Single-residue edits to a minibinder against a hemerythrin-like protein

The starting design was a helical minibinder of 88 residues that lay, mainly by its second and third helices, against a hemerythrin-like domain-containing protein from Oxalobacteraceae.

Target sequence: MQAVKWSPEMSVGVAAMDDAHRALLEELSRLGAAPDDQFATGFLALIAAVERDFRNEEELMEQIDFPALRCHREQHARALSGLHHVAPRVMRGDLAAGREAAKLLPQWFLVHLSTMDVALAAALDAAGLLTQ

Starting binder sequence: SREREIAERIAELMFAFLRELGIESRLKPRFIEGVEIILEDVEIAIEFLESLRELVEDMVDYEKIKSESARELLEFIDEVLEELRRER

Computed backbone of the complex, before any changes:
Amino acid sequence: MQAVKWSPEMSVGVAAMDDAHRALLEELSRLGAAPDDQFATGFLALIAAVERDFRNEEELMEQIDFPALRCHREQHARALSGLHHVAPRVMRGDLAAGREAAKLLPQWFLVHLSTMDVALAAALDAAGLLTQ
Amino acid sequence: SREREIAERIAELMFAFLRELGIESRLKPRFIEGVEIILEDVEIAIEFLESLRELVEDMVDYEKIKSESARELLEFIDEVLEELRRER
């Protein structure tokens, strides 16, 4: 499974979202290269980065009363629930579970970006808020 | 593969729908890659497709449009969900 690197085509035209997405992919790349004795700490750092990205997006959706907020928030919650379910296993030394989740998350992110985040960015554009 | 064929069909319909909404995205190849991998796990695939179905329905309701691509996408998602639920 190839590592997902940020590329210009992933830009949604909202700087705050693009910056967070780039940071998230960088955290995933660092975690994928992390040795076993650093992986658990890195996995917790990844969860924090995901929580920060999702919180920022949900705040933008609330600001414009975005109609798909419920669905977008639900996708965020499912992704975090999966990570939080895996985290105790990683902390007990089951690193394979964590490495598998770290390989899947970038694929989920590409799908989420391509649908939910581009729809949010289009709504922000219509409201005149592209540069927050 | 079956996962690839499903991913490509979903992408064709999804990106046609996005274009109807005025959203131009160059992420179709990356979307296909992601969906293909997601479909390898039955439980994750079901959750993903249910969420995608809800997104499409919400966007249709918000835009108040008649979209053939959205209708076909929802029908195809339902077909795939039925197949996956039988294999659980």

Binder helix 2 ran along the target helix bearing Q107, L110, V111 and S114, and also reached target E9. Helix 3 covered target P67, A68, R70, C71 and Q75, together with T115, M116 and A119. Helix 1 touched target T115, and the loop after it met V118 and A122. Every structure described here, and every rise, fall or lack of change in binding, was computed rather than measured. Each round made one edit to the baseline, meaning the best binder up to that point.

Round 1. F31I replaced a helix 2 phenylalanine that rested on target V111, S114 and T115. Computed binding stayed about level, and the edit was not kept. The isoleucine met target L110 in a shifted pose, and binder L18, I23 and S25 found new contacts, which may have offset those lost.

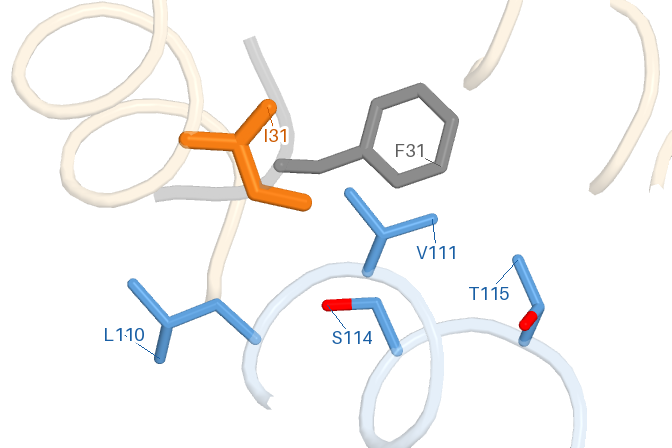
F31I near target L110, V111, S114 and T115, with the old side chain in gray, the new one in orange and target residues in blue. In every panel, a dashed line is a polar contact in that particular model; a bond that most other predictions lack is treated as absent in the text.

Round 2. I38N put an amide in place of a helix 2 isoleucine that touched target V111. There was no appreciable change in computed binding, so the baseline stood. The asparagine hydrogen-bonded to target S114, but the binder adopted a different pose, so the result said little about polarity at the original site.

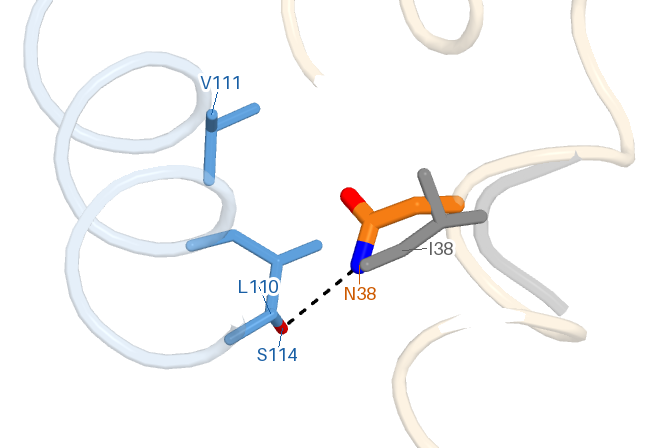
I38N with target L110, V111 and S114, the old binder superimposed on the new pose.

Round 3. In helix 1, M14Q exchanged a methionine lying against target T115 for glutamine. Computed binding held steady, and methionine was retained. The glutamine touched the same threonine, suggesting that a polar side chain of similar length could serve as well.

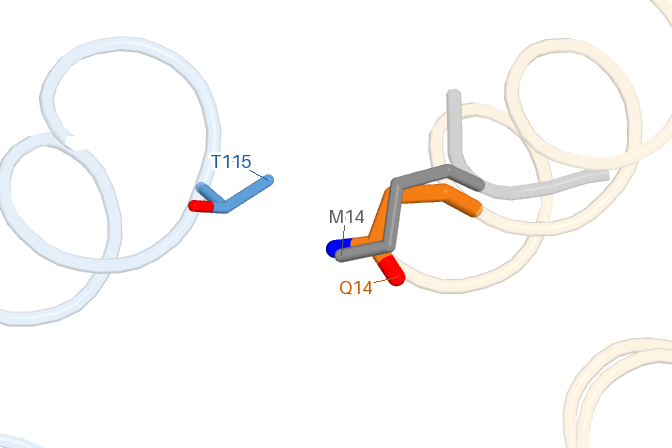
M14Q beside target T115.

Round 4. D58E lengthened a helix 3 aspartate that contacted target A68 and formed a salt bridge with R70. The edit left computed binding much as it was and was set aside. The glutamate lay against target C71 without the salt bridge, which hinted that the charge pair had contributed little.

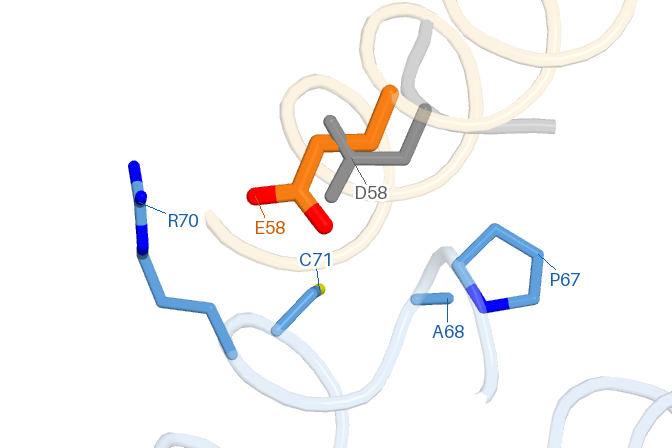
D58E with target P67, A68, R70 and C71.

Round 5. L27G removed the side chain of a helix 2 leucine seated among target E9, L113 and S114. Computed binding went down, and leucine stayed. The variant could not be placed on the target with confidence. Glycine probably gave up useful nonpolar contact and may also have loosened the helix.

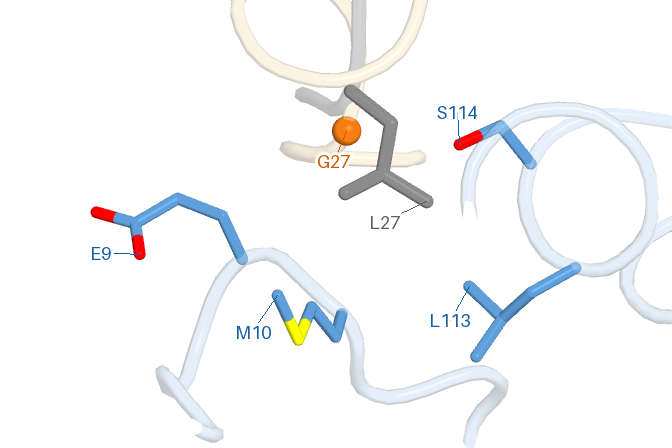
L27G with target E9, M10, L113 and S114.

Round 6. I37V trimmed one carbon from a helix 2 isoleucine in contact with target M1 and Q107. Computed binding went up, and this variant became the baseline. The valine kept Q107, while binder I23, E33 and I38 picked up target A119, L110 and Q107, respectively. Some contacts were also lost, but the smaller side chain may have let the helix settle more favorably.

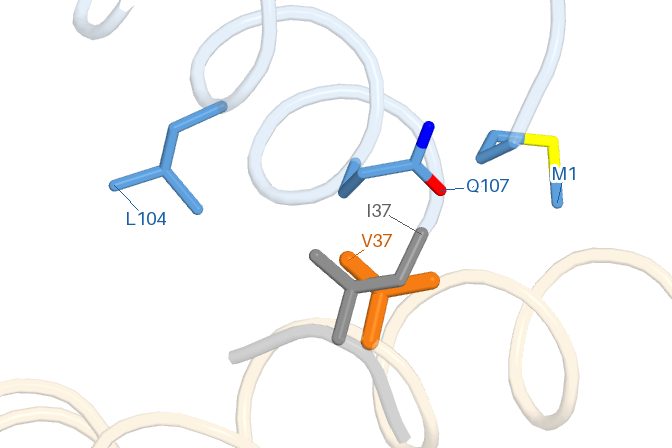
I37V near target M1, L104 and Q107.

Round 7. L27V substituted valine for the leucine lodged against target E9, L113 and S114. Computed binding went down sharply, and the edit was discarded. No reliable pose emerged. Valine is hydrophobic too, but it is shorter and branches next to the backbone, so it plausibly lacked the reach of leucine and suited the helix less well.

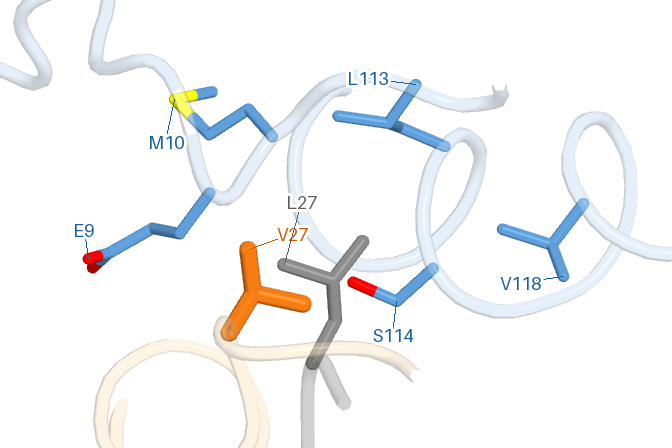
L27V with target E9, M10, L113, S114 and V118.

Round 8. R30V replaced a helix 2 arginine that hydrogen-bonded to target S7, formed a salt bridge with E9 and leaned on L110. With this edit computed binding went down, so arginine remained. The valine kept only L110, and binder L27 traded target E9 for V118. Loss of the polar links to the target's N-terminal segment was a likely cause.

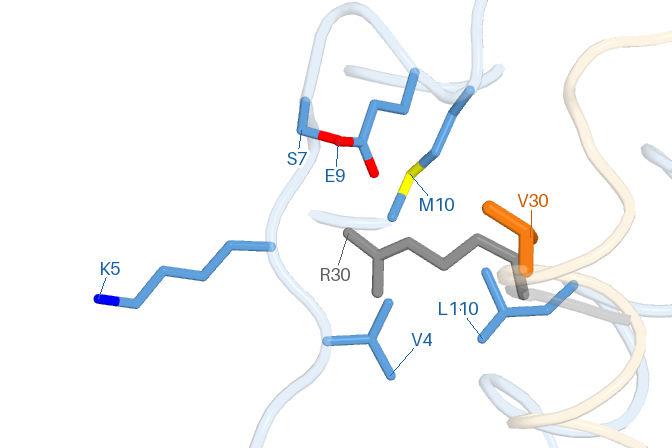
R30V near target S7, E9, M10 and L110.

Round 9. L18Y placed tyrosine in helix 1, where leucine had only grazed target S114. Computed binding went up, and the edit joined I37V in the baseline. The tyrosine lay on target T115 and V118 and hydrogen-bonded to the T115 backbone, while binder L27 gained target M10. The longer side chain seemed to span a gap, offering both a ring for packing and a hydroxyl for bonding.

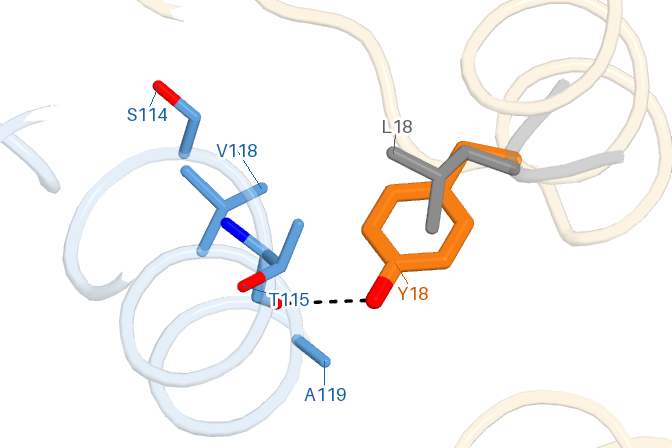
L18Y with target S114, T115, V118 and A119.

Round 10. D58I changed the helix 3 aspartate, which by then made only glancing contact with target P67, A68 and C71. The edit sent computed binding up and was carried forward. The isoleucine settled against P67 and A68, whose nonpolar side chains presumably suited a hydrocarbon better than a carboxylate, which is costly to withdraw from water.

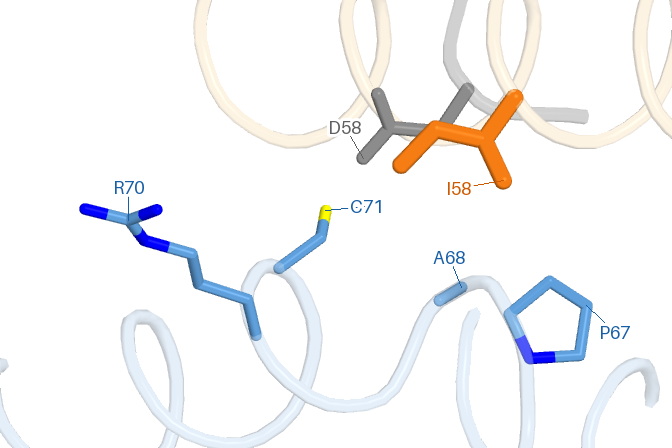
D58I beside target P67, A68, R70 and C71.

Round 11. L55Y enlarged a helix 3 leucine that sat on target T115 and M116. Computed binding went down, leaving the baseline as it was. The tyrosine kept M116 but exchanged T115 for target A68 and C71. Binder L52 also lost target T115 and binder I58 lost P67, so the ring may have disturbed its neighbors' fit.

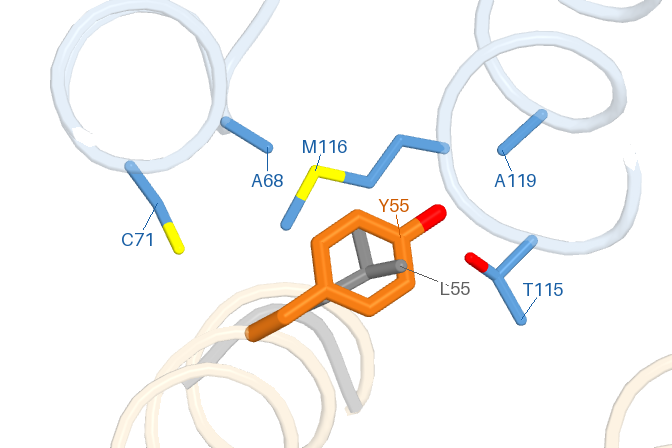
L55Y among target A68, C71, T115, M116 and A119.

Round 12. E54D shortened a helix 3 glutamate that touched target C71. Computed binding was essentially unchanged, and the edit was dropped. The aspartate came near target E74, another negative charge. Any repulsion was apparently mild, perhaps because water screened it.

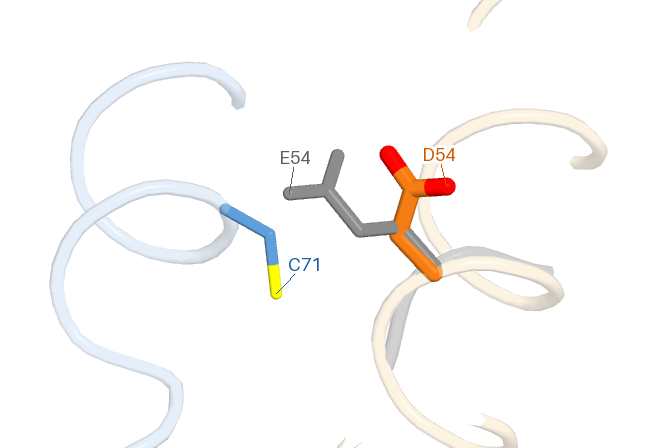
E54D beside target C71.

Round 13. L27F introduced an aromatic ring where leucine contacted target E9, M10, L113 and S114. Computed binding went down by a wide margin, and leucine was kept. The phenylalanine retained all those partners and added target V118, while binder S51 lost its hydrogen bond to target Q75. These contacts did not explain so large a fall, although a strained fit was possible.

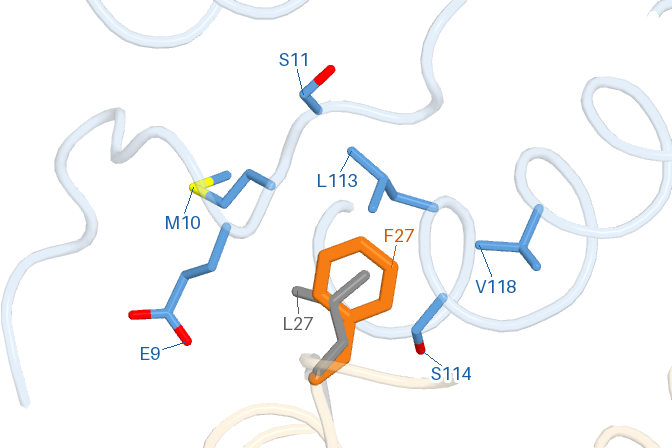
L27F with target E9, M10, L113, S114 and V118.

Round 14. R30Y swapped in tyrosine for the arginine that engaged target S7, E9 and L110. Little happened to computed binding, and the baseline kept arginine. The tyrosine lost the E9 salt bridge but preserved the S7 hydrogen bond and the L110 contact, and added target M10. Binder E33 also gained a hydrogen bond to target Q107. Set beside R30V, this suggested that a large, hydrogen-bonding side chain could make up for the missing charge.

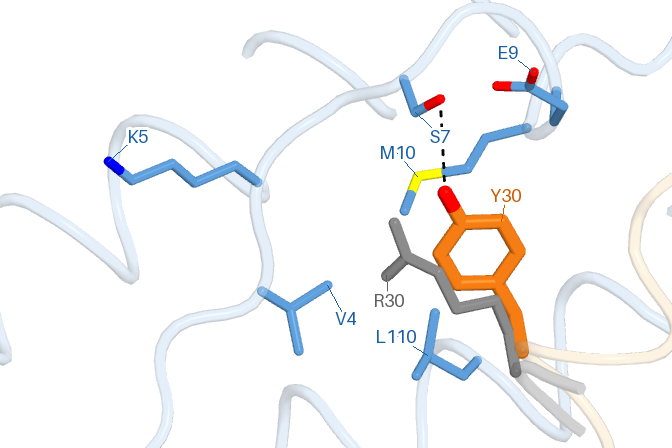
R30Y near target S7, E9, M10 and L110.

Round 15. V35L extended a helix 2 valine that lay against target V111. Computed binding went up, and the variant took over as the baseline. The leucine had the same partner, but binder R26 gained a hydrogen bond to the backbone of target P8, and binder I38 and F48 reached target Q107 and Q75, respectively. Leucine's greater reach or stronger helix preference may have improved the overall seating.

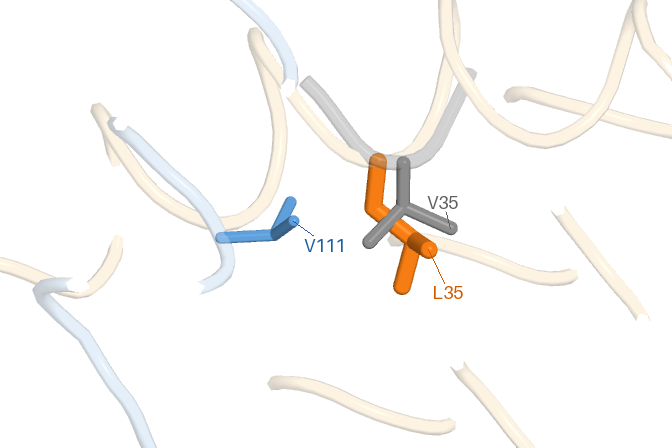
V35L beside target V111.

Round 16. L35M replaced that new leucine, resting on target V111, with methionine. Computed binding hardly moved, and leucine stayed in place. The methionine also met V111, consistent with a site that accepted either of these longer hydrophobic side chains.

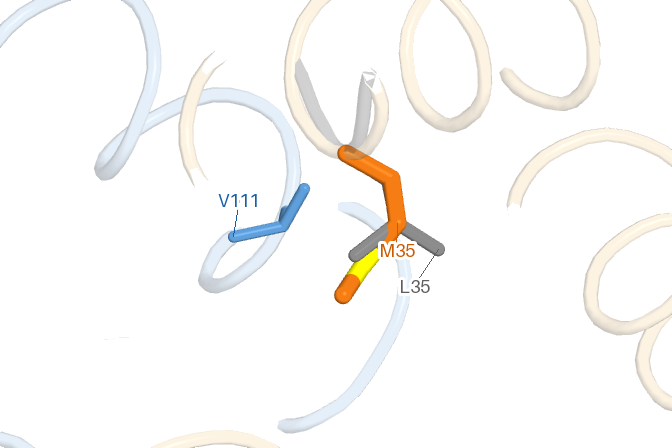
L35M beside target V111.

Round 17. F48N exchanged a helix 3 phenylalanine touching target Q75 and V111 for asparagine. The effect on computed binding was about neutral, and the edit was not adopted. The asparagine hydrogen-bonded to target W108, which may have balanced the loss of the ring and of the contacts between binder S51 and target Q75.

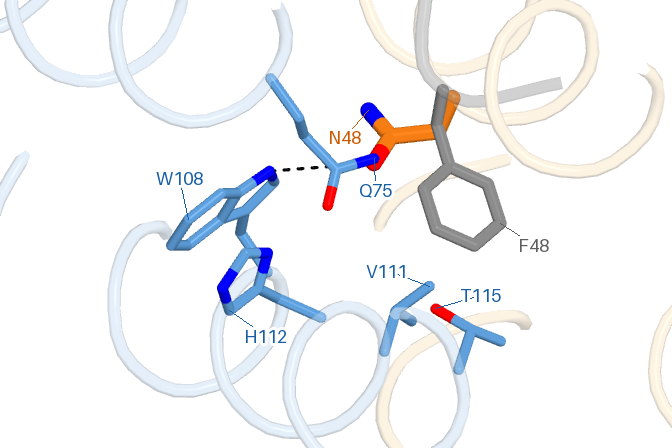
F48N with target Q75, W108, V111, H112 and T115.

Round 18. Y62L altered a helix 3 tyrosine that leaned on target P67. Computed binding remained comparable, and tyrosine was retained. The leucine covered the same proline, so nonpolar contact appeared sufficient without a ring or hydroxyl.

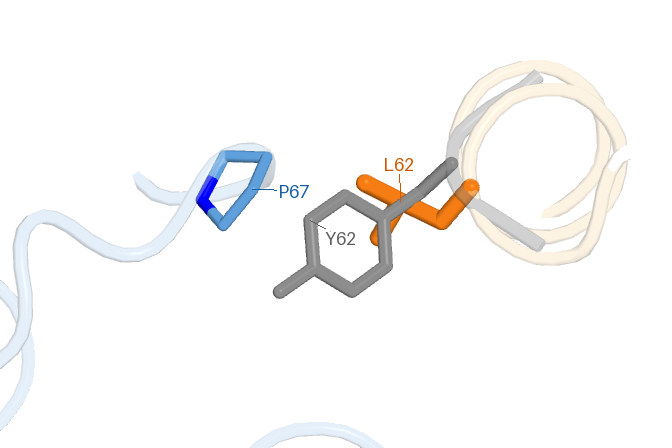
Y62L beside target P67.

Round 19. E33I put isoleucine in place of a helix 2 glutamate lying on target L110. Computed binding went neither clearly up nor down, and the baseline stood. The isoleucine only brushed target Q107, and binder R26, L35 and I38 lost contacts. Why these losses carried no evident cost was unclear.

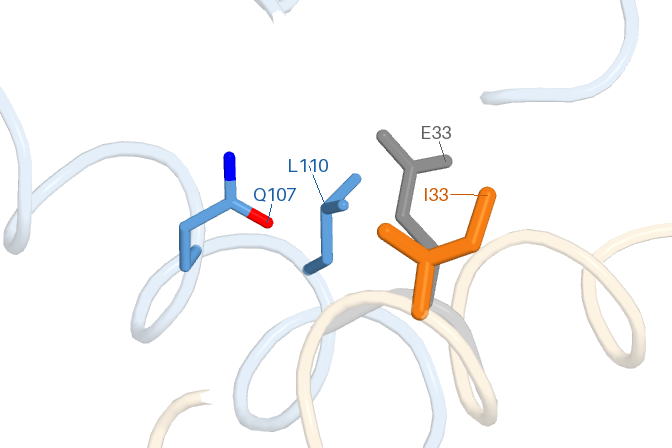
E33I near target Q107 and L110.

The best design overall was the one reached in round 15, carrying L18Y/V35L/I37V/D58I. Its computed binding was far above that of the starting design, and its interface was predicted with confidence.

Final binder sequence: SREREIAERIAELMFAFYRELGIESRLKPRFIEGLEVILEDVEIAIEFLESLRELVEIMVDYEKIKSESARELLEFIDEVLEELRRER

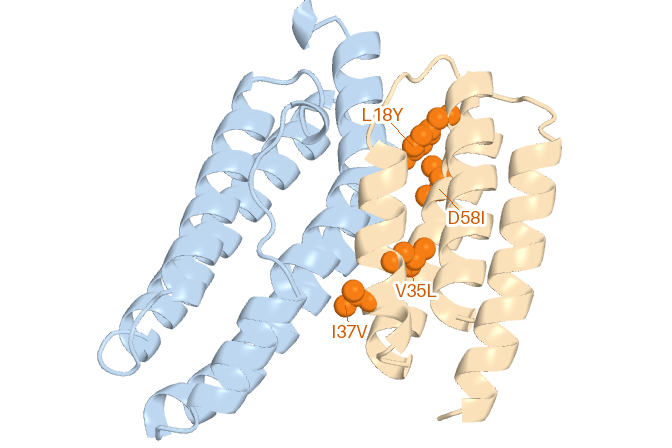
The final complex, with the target in pale blue, the binder in pale orange and the side chains of L18Y/V35L/I37V/D58I as orange spheres.

The predictions favored a largely hydrophobic binder face with closely matched side-chain sizes. Binder position 27 was the most demanding of those tested, calling for leucine against target E9, M10, L113 and S114. Position 30 suited a long side chain able to hydrogen-bond to target S7, either arginine or tyrosine. Position 18 favored tyrosine, which covered target V118 and bonded to the nearby backbone, at S114 in the final model. Further along helix 2, the preferences were leucine or methionine at 35, over target V111, and valine at 37, beside target Q107. In helix 3 they were leucine at 55, on target T115 and M116, and isoleucine over an acidic residue at 58, on target P67 and A68.

Binder positions 14, 31, 33, 38, 48, 54 and 62 each tolerated the one alternative tried, although the edits at 31 and 38 moved the pose. The predictions disfavored glycine, valine or phenylalanine at 27, a short nonpolar residue such as valine at 30, and a bulky tyrosine at 55.